# Editing a minibinder against a bacterial methyltransferase

The starting design is an 81-residue helical minibinder that rests against bacterial demethylmenaquinone methyltransferase / 2-methoxy-6-polyprenyl-1,4-benzoquinol methylase. All structures and binding effects described here are predicted by computation, and none is measured in a lab.

Target sequence: MDDGLSRLFLDNIRGAIPFAGAQIEAMMLVVDAALPEVASFLDLGCGDGILGRAILERYPNAQGTFIDFSETMLNEAKKRYTGQGNAEFIVSDFGRSRWMEDVKKGAPFNVVVSGYAIHHQPDERKKQLFGEIFGLLSPGGVFVNVEHVSSSSKWLGSVSDNLFIDSLYDFHKKGGSTKSREEMAHDFFRRPDKDANILAPVEAQCEWLRSIGFEDVDCYFKVFELAVFGGRRPF

Starting design: SKEIVELFKKLIDDPNFSPESARYMMRTLQFYAMGTEDKEILRQMVELLRKAQEKFPELKKEAQKYIDYIKDKIKRIEAKE

A model of the two together, with the target as the first chain:
């Protein structure tokens, strides 16, 4: 009863992100194009497991490994799990390299996906983490990052901010809020979690992937600060 | 909003509620605070955040940012009354 309603609130938060479905569709196009099947995947910083579930929708027999800092989110991911049998749900801090031992049982992975998780890491840690992901992929495996990236100018940043504010405004208005868009914008710009985001340009992140040895590196989808990018480990 | 507050009231007392769970709670409360003008719900959010400060002293500064954010919203609502 309480659990069902509470988990619906987590779905509603995702509904406030513009283009969220399109980012997942772009991720799956890359996965499908790169692989005839998926035997094992990692959802890194999985939250409630939405990216891993997208993979399972097409590859229901894949072995899934779900990792997140938050036990609360992993419990939600367990409740929402749609796969056949073998899955691991691991509380681990991938800000530190020891996380690789925690996921070793499922490695090597055909697919590593991450959504809105890596951008909390300092850039030096992002680079290290991409190298760690490379080492955990099977030959021909693919990494896809569904992410929030930095803008190249203040003006482009403001366009992206307005996209988020409009989406938040519409979401809360449908939920009964009487706040004006201006009040919503004020709350958006003052939000405390903004300082936890360490955004990097997608171009720089793609260059880091290339320097590690990923091939077919590109930004597969971009609407301002909303991006899907990644690469493939060579055969 | 009232339902998410009641959920976290139950979860925060669980021995397995971690500092990472508390950070997730902070973001979740921030999100729903944007959409509510119910002062009682907002005050309950502040009390959850204070409880997180007591349970996890390492999060005291971080949680205070969310407390200040929500208290400012309460003040703005009261100023309109």
């Amino acid at each position: 009863m309480d659990d069902g309603l509470s988990r619906l609130f987590l779905d509603n938060i995702r509904g406030a992100i513009p283009f969220a479905g399109a980012q997942i569709e772009a991720m799956m196009l890359v996965v499908d194009a790169a692989l005839p099947e998926v035997a094992s995947f990692l959802d890194l910083g999985c939250g409630d497991g939405i990216l891993g579930r997208a993979i399972l929708e097409r590859y229901p027999n894949a072995q899934g490994t779900f990792i997140d800092f938050s036990e609360t989110m992993l419990n939600e991911a367990k409740k929402r799990y749609t796969g056949q049998g073998n899955a691991e749900f691991i509380v681990s801090d991938f800000g530190r390299s020891r996380w690789m031992e925690d996921v070793k049982k499922g490695a090597p992975f055909n697919v590593v996906v991450s959504g809105y998780a890596i951008h909390h890491q300092p850039d030096e840690r992002k680079k290290q983490l991409f190298g760690e992901i490379f080492g955990l992929l099977s030959p021909g495996g693919v990494f896809v990052n569904v992410e929030h990236v930095s803008s190249s100018s203040k003006w482009l940043g403001s366009v992206s901010d307005n996209l988020f504010i409009d989406s938040l405004y519409d979401f809360h208005k449908k939920g009964g809020s009487t706040k004006s868009r201006e009040e919503m914008a004020h709350d958006f710009f003052r939000r405390p979690d903004k300082d936890a985001n360490i955004l990097a340009p997608v171009e720089a992140q793609c260059e880091w992937l290339r320097s590690i040895g990923f091939e077919d590196v590109d930004c597969y989808f971009k609407v301002f600060e909303l991006a899907v990018f990644g690469g493939r480990r060579p055969f | 909003s009232k339902e998410i507050v009641e959920l976290f009231k139950k979860l925060i007392d669980d021995p397995n509620f971690s500092p990472e769970s508390a950070r997730y709670m902070m973001r979740t409360l921030q999100f729903y605070a944007m959409g509510t003008e119910d002062k009682e719900i907002l005050r309950q959010m502040v009390e959850l955040l204070r409880k997180a400060q007591e349970k996890f002293p390492e999060l005291k500064k971080e949680a205070q940012k969310y407390i200040d954010y929500i208290k400012d919203k309460i003040k703005r609502i009261e100023a309109k009354e």

The binder's helix 2 runs through the middle of the interface, setting Phe31 against a largely hydrophobic patch and hydrogen bonding through Gln30 to the target's Asp193. Helix 4 lays tyrosines and charged side chains along the target stretch from Glu183 to Asp195, while helix 1 touches the target's Leu5 and Phe9.

Each step makes one or more edits to the best binder so far, the incumbent, and is judged against it.

## Step 1: L7F, Q30F and Y66M

Binder Leu7 grazes target Ser6. Binder Gln30 lies along target Arg191, Pro192 and Asp193, hydrogen bonding to the aspartate's side chain and backbone, and binder Tyr66 also leans on Pro192 and Asp193.

By the model, the edited design is far less likely to bind. It finds no reliable pose. Phenylalanine cannot replace glutamine's hydrogen bonds, a plausible cause, though any of the edits could contribute.

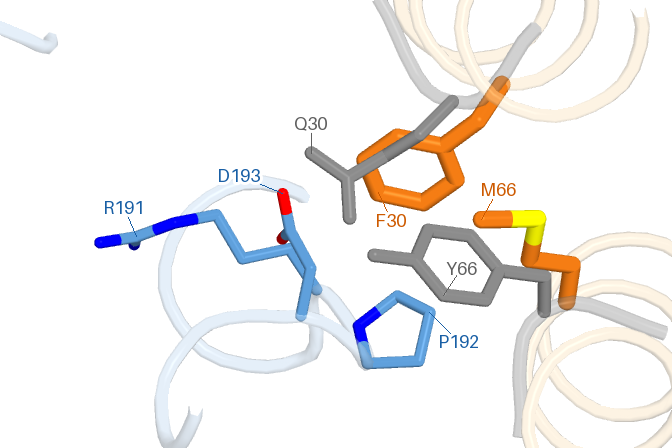
Q30F and Y66M beside target Arg191, Pro192 and Asp193, with old side chains in gray, new ones in orange and target residues in blue. The close-ups each come from a single predicted structure, whose polar contacts are dashed; the description keeps to bonds found in a majority of the models.

## Step 2: E20I and Y66R

Binder Glu20, resting on target Phe69, becomes isoleucine, and binder Tyr66, against target Pro192 and Asp193, becomes arginine.

The pair is predicted to be very damaging. The binder's placement turns uncertain, perhaps partly because a flexible arginine covers proline less well than a flat ring does.

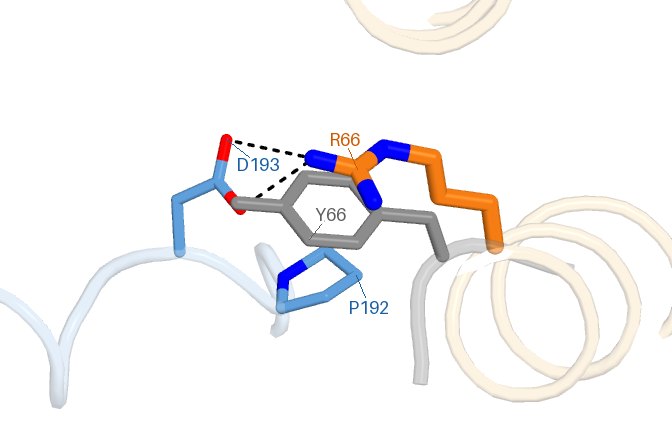
Y66R next to target Pro192 and Asp193.

## Step 3: N16S and F31L

Asn16, in a binder loop, brushes target Glu71. Binder Phe31 nestles among target Ile13, Ala16, Leu168, Phe171 and His172, with a backbone hydrogen bond to the histidine.

These edits are predicted to be tolerated, with no clear gain, so the incumbent stays. Leu31 keeps the backbone bond and touches target Asn12, Phe171 and His172, suggesting that a smaller hydrophobic side chain can serve here.

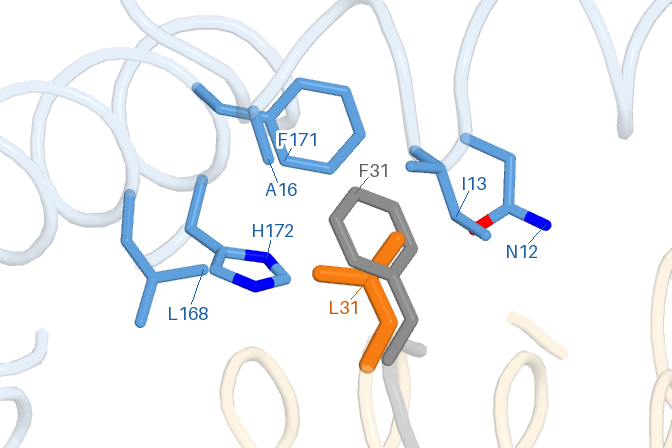
F31L among target Asn12, Ile13, Ala16, Leu168, Phe171 and His172.

## Step 4: S21N, Q30E and F31S

On the binder's helix 2, Ser21 hydrogen bonds to target Thr72, Gln30 bonds to target Asp193, and Phe31 covers the hydrophobic patch.

The result is expected to be a much weaker binder, and the model cannot place it with confidence. Glutamate probably repels Asp193 while serine leaves the patch bare, but the effects cannot be separated.

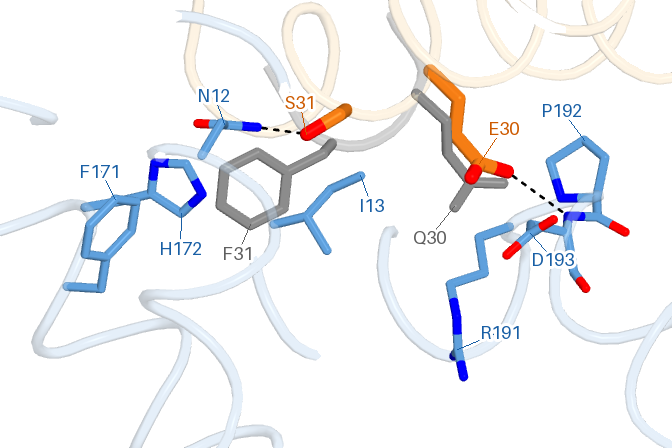
F31S and Q30E with target Ile13, Phe171, His172 and Arg191 through Asp193.

## Step 5: Y66R

This time the binder's Tyr66, which lies on target Pro192 and Asp193, changes alone.

The edit is expected to reduce affinity. No dependable pose emerges, and the likely lesson is that a positive charge near Asp193 does not repay the loss of ring packing.

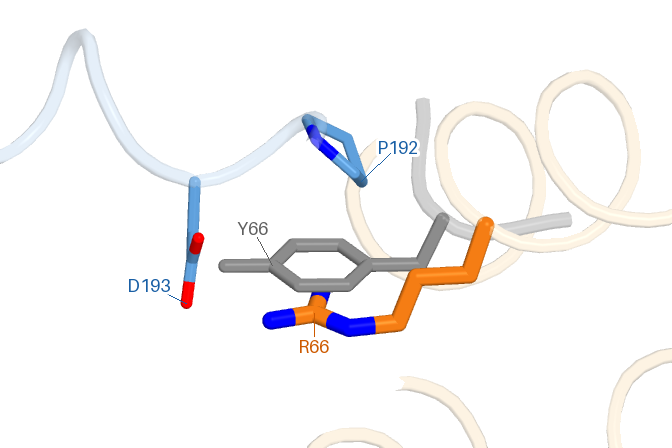
Y66R with the target's Pro192 and Asp193.

## Step 6: Y69V and D72E

Binder Tyr69 spans target Asp187, Arg190, Arg191 and Pro192 and hydrogen bonds to the backbone of Asp187. Binder Asp72 forms a salt bridge with Arg190.

The model rates this variant less likely to bind and leaves its position unresolved. Since D72E preserves the charge, suspicion falls on the short valine, although neither edit is tested alone.

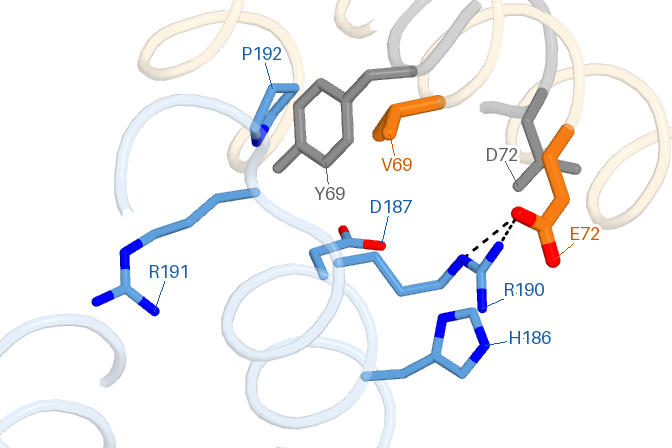
Y69V and D72E near target His186, Asp187 and Arg190 through Pro192.

## Step 7: Y24F

Binder Tyr24, which sits against target Ser70 and Met73, loses its hydroxyl.

Predicted affinity is about unchanged, and the edit is not kept. Phe24 touches target Phe9, Thr72 and Met73, so the ring apparently finds adequate packing without the hydroxyl.

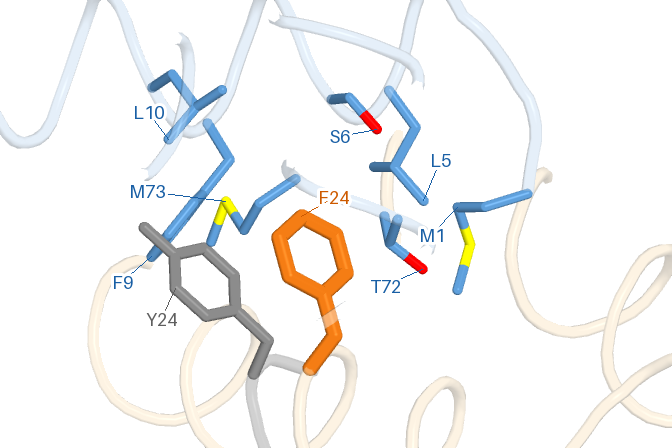
Y24F with target residues including Phe9, Thr72 and Met73.

## Step 8: M34A

Binder Met34 reaches between target Leu168, Asp187 and Arg191, and its backbone hydrogen bonds to target Lys179.

Trimming it to alanine is predicted to be damaging, and no convincing complex forms. Alanine offers the same backbone, so the loss probably comes from the space the long side chain leaves empty.

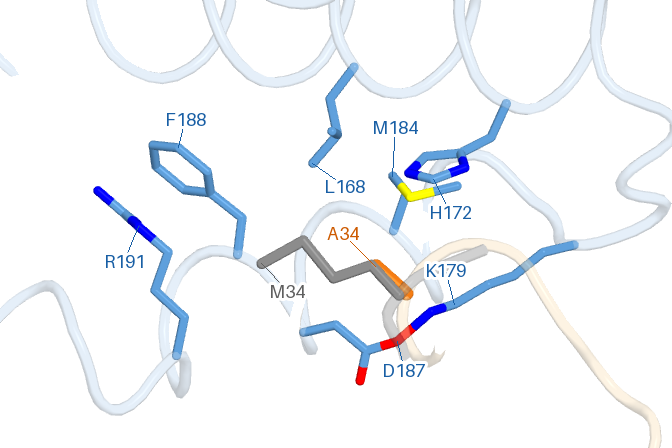
M34A amid target Leu168, Lys179, Asp187, Phe188 and Arg191.

## Step 9: N16D, E20M and Q30R

The binder's Asn16 skims target Glu71, its Glu20 rests on target Phe69, and its Gln30 bonds to target Asp193.

A weaker binder is expected from this combination, which has no trustworthy pose. Arginine complements Asp193 in charge but may be too long to reproduce glutamine's bonds; the other edits could also matter.

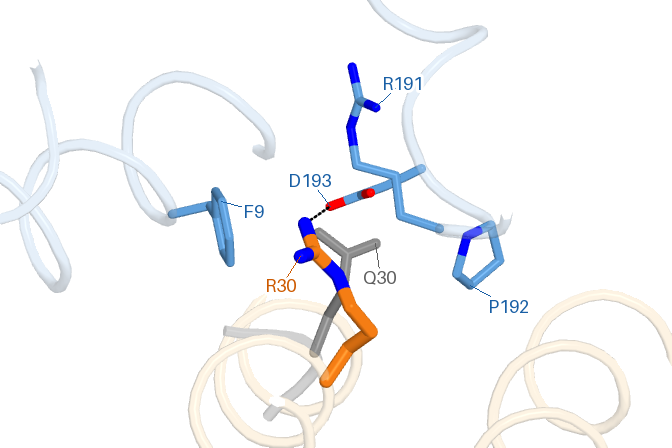
Q30R with target Phe9, Arg191, Pro192 and Asp193.

## Step 10: R76S

Binder Arg76 touches target His186 and forms a salt bridge with target Asp187, but also sits near the target's positive Arg190.

The serine version is about as likely to bind, by the model, so the starting design remains the incumbent. Ser76 makes no lasting contact with the target. The lost attraction and the relieved repulsion may roughly cancel.

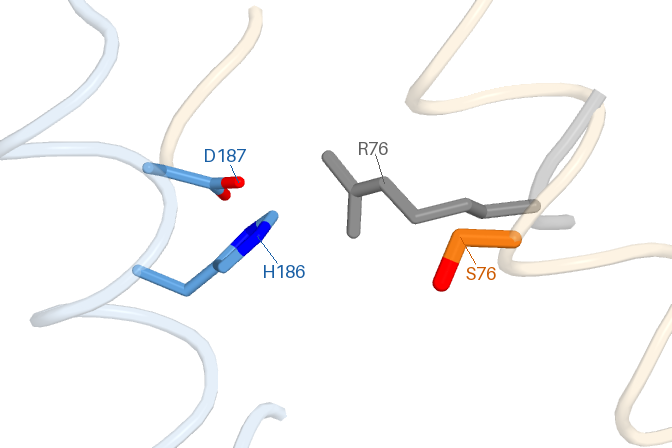
R76S beside target His186 and Asp187.

## Step 11: K10E and Y69W

Binder Lys10, on helix 1, has no persistent partner on the target. Binder Tyr69 covers target Asp187 and Arg190 through Pro192, bonding to the Asp187 backbone.

Together the edits are expected to enhance affinity greatly, and both are carried forward. Trp69 retains that packing and hydrogen bonds to the backbones of both Asp187 and Arg190, while Glu10 stays out of steady contact. Elsewhere, helix 1 gains packing on target Leu5, and some packing on target Arg191 and Asp193 is lost. The broader ring is the likelier cause of the gain, though it is not isolated.

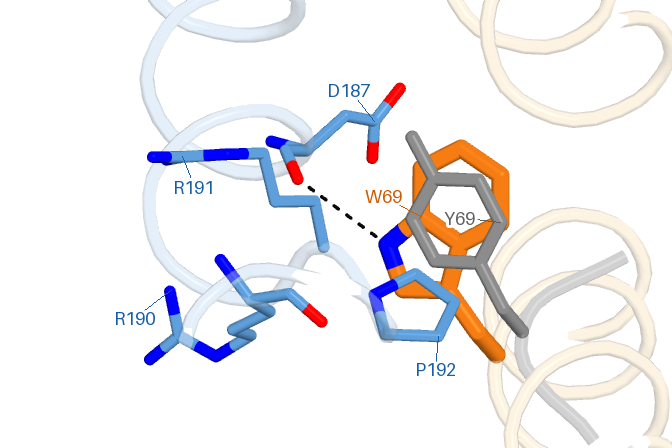
Y69W against target Asp187, Arg190, Arg191 and Pro192.

## Step 12: Q30M and E37H

In the new incumbent, Gln30 still hydrogen bonds to target Asp193. Glu37, in a binder loop, touches target Lys179 and lies near the target's similarly charged Glu183.

This pair is expected to reduce affinity and is dropped. His37 keeps the Lys179 contact, and Met30 lies along target Arg191 through Asp193 without hydrogen bonding. Packing alone seems a poor substitute for glutamine's amide.

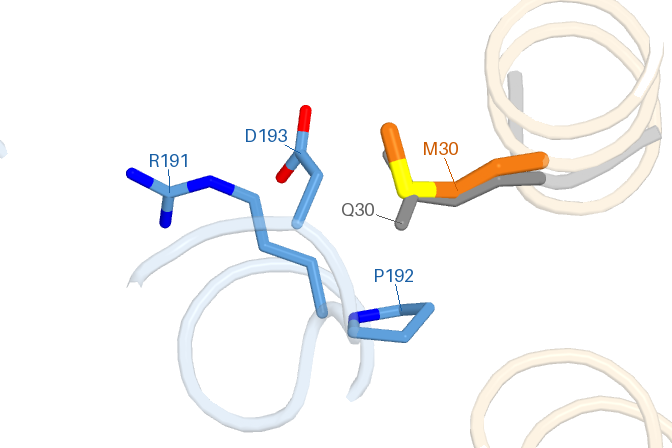
Q30M alongside target Arg191, Pro192 and Asp193.

## Step 13: E20G, S21D and T36S

The incumbent's Glu20 touches target Phe69 and hydrogen bonds to target Ser70. Its Ser21 now only grazes target Thr72, and its Thr36 brushes target Lys179.

The trio is predicted to be advantageous and becomes part of the incumbent. Asp21 hydrogen bonds to target Ser70 and Thr72 and to the backbone of target Glu71 and Thr72, while Gly20 and Ser36 make only glancing contact. A carboxylate suits the hydroxyls and exposed backbone amides where a target helix begins, so Asp21 plausibly helps, but the credit belongs to the set.

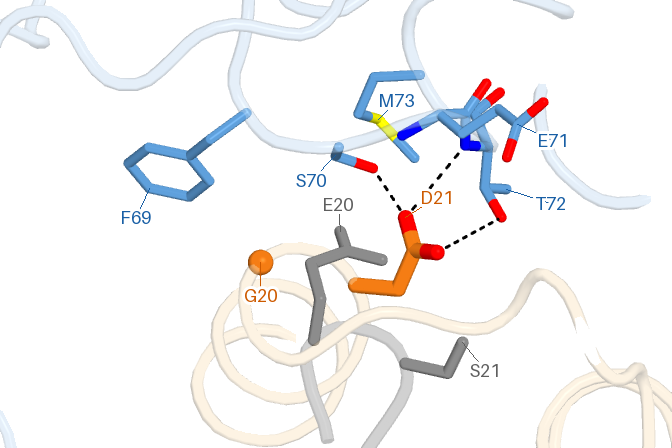
S21D and E20G beside target Phe69 through Met73.

## Step 14: K73I

Binder Lys73, on helix 4, lies against target Asp187 and forms a salt bridge with it, close to the target's positive Lys179.

With isoleucine, the design is more likely to bind, by the model, and the edit is kept. Ile73 still touches Asp187. Removing the repulsion from Lys179 while preserving packing probably outweighs the lost salt bridge.

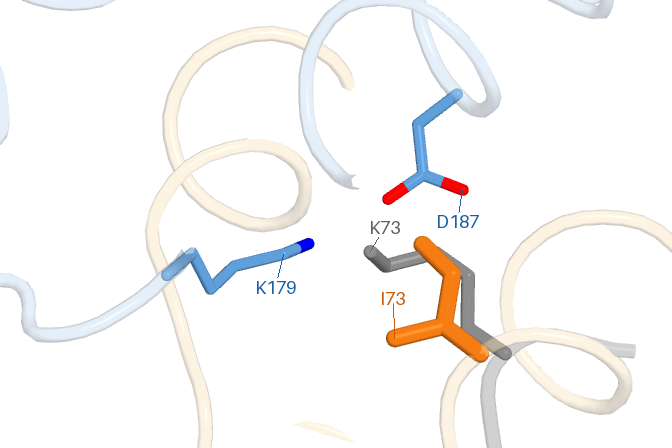
K73I with target Lys179 and Asp187.

## Step 15: Q30N and F31H

Binder Gln30 lies along target Arg191 through Asp193, bonding to the aspartate's side chain and backbone. Binder Phe31 contacts target Ile13, Ala16, Leu168, Phe171 and His172.

The variant is expected to be a far weaker binder, so the incumbent stands. Asn30 reaches only Asp193 and loses the bond to its backbone, while His31 lets go of Ala16 and Leu168. Both the shorter amide and the smaller, more polar ring may contribute.

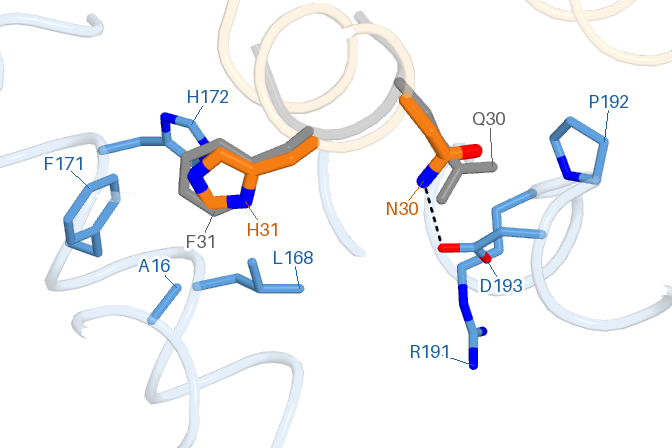
F31H and Q30N with target Ala16, Leu168, Phe171, His172 and Arg191 through Asp193.

## The resulting design: K10E, E20G, S21D, T36S, Y69W and K73I

The best design overall comes from step 14. It has a confidently predicted interface and is far more likely to bind than the start, by the model.

Final design: SKEIVELFKELIDDPNFSPGDARYMMRTLQFYAMGSEDKEILRQMVELLRKAQEKFPELKKEAQKYIDWIKDIIKRIEAKE

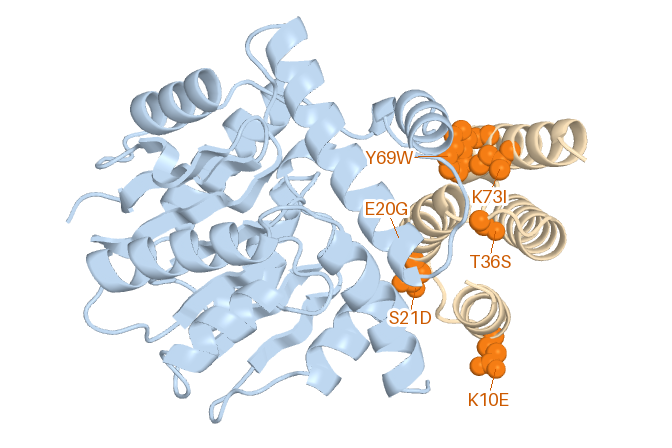
The whole final complex, with the target in pale blue, the binder in pale orange and side chains that differ from the start as orange spheres.

## What this target wants from a binder

On binder helix 2, the predictions favor glutamine at 30 to hydrogen bond with target Asp193, a hydrophobic phenylalanine or leucine at 31, and a long nonpolar side chain like methionine at 34. Either tyrosine or phenylalanine serves at 24. Aspartate at 21, introduced alongside Gly20 and Ser36, suits the target's Ser70 to Thr72 segment.

On binder helix 4, they favor aromatic rings around target Pro192: tyrosine at 66 and tryptophan at 69, the latter tested only with K10E. Individual salt bridges appear less important, since isoleucine is preferred to lysine at 73 and Arg76 is dispensable in the starting design.

The predictions argue against arginine at binder position 66 and alanine at 34. With less certainty, because the edits come in groups, they also discourage a small side chain at 69, a polar one at 31, and replacing Gln30, since every variant that does so is predicted to bind less well.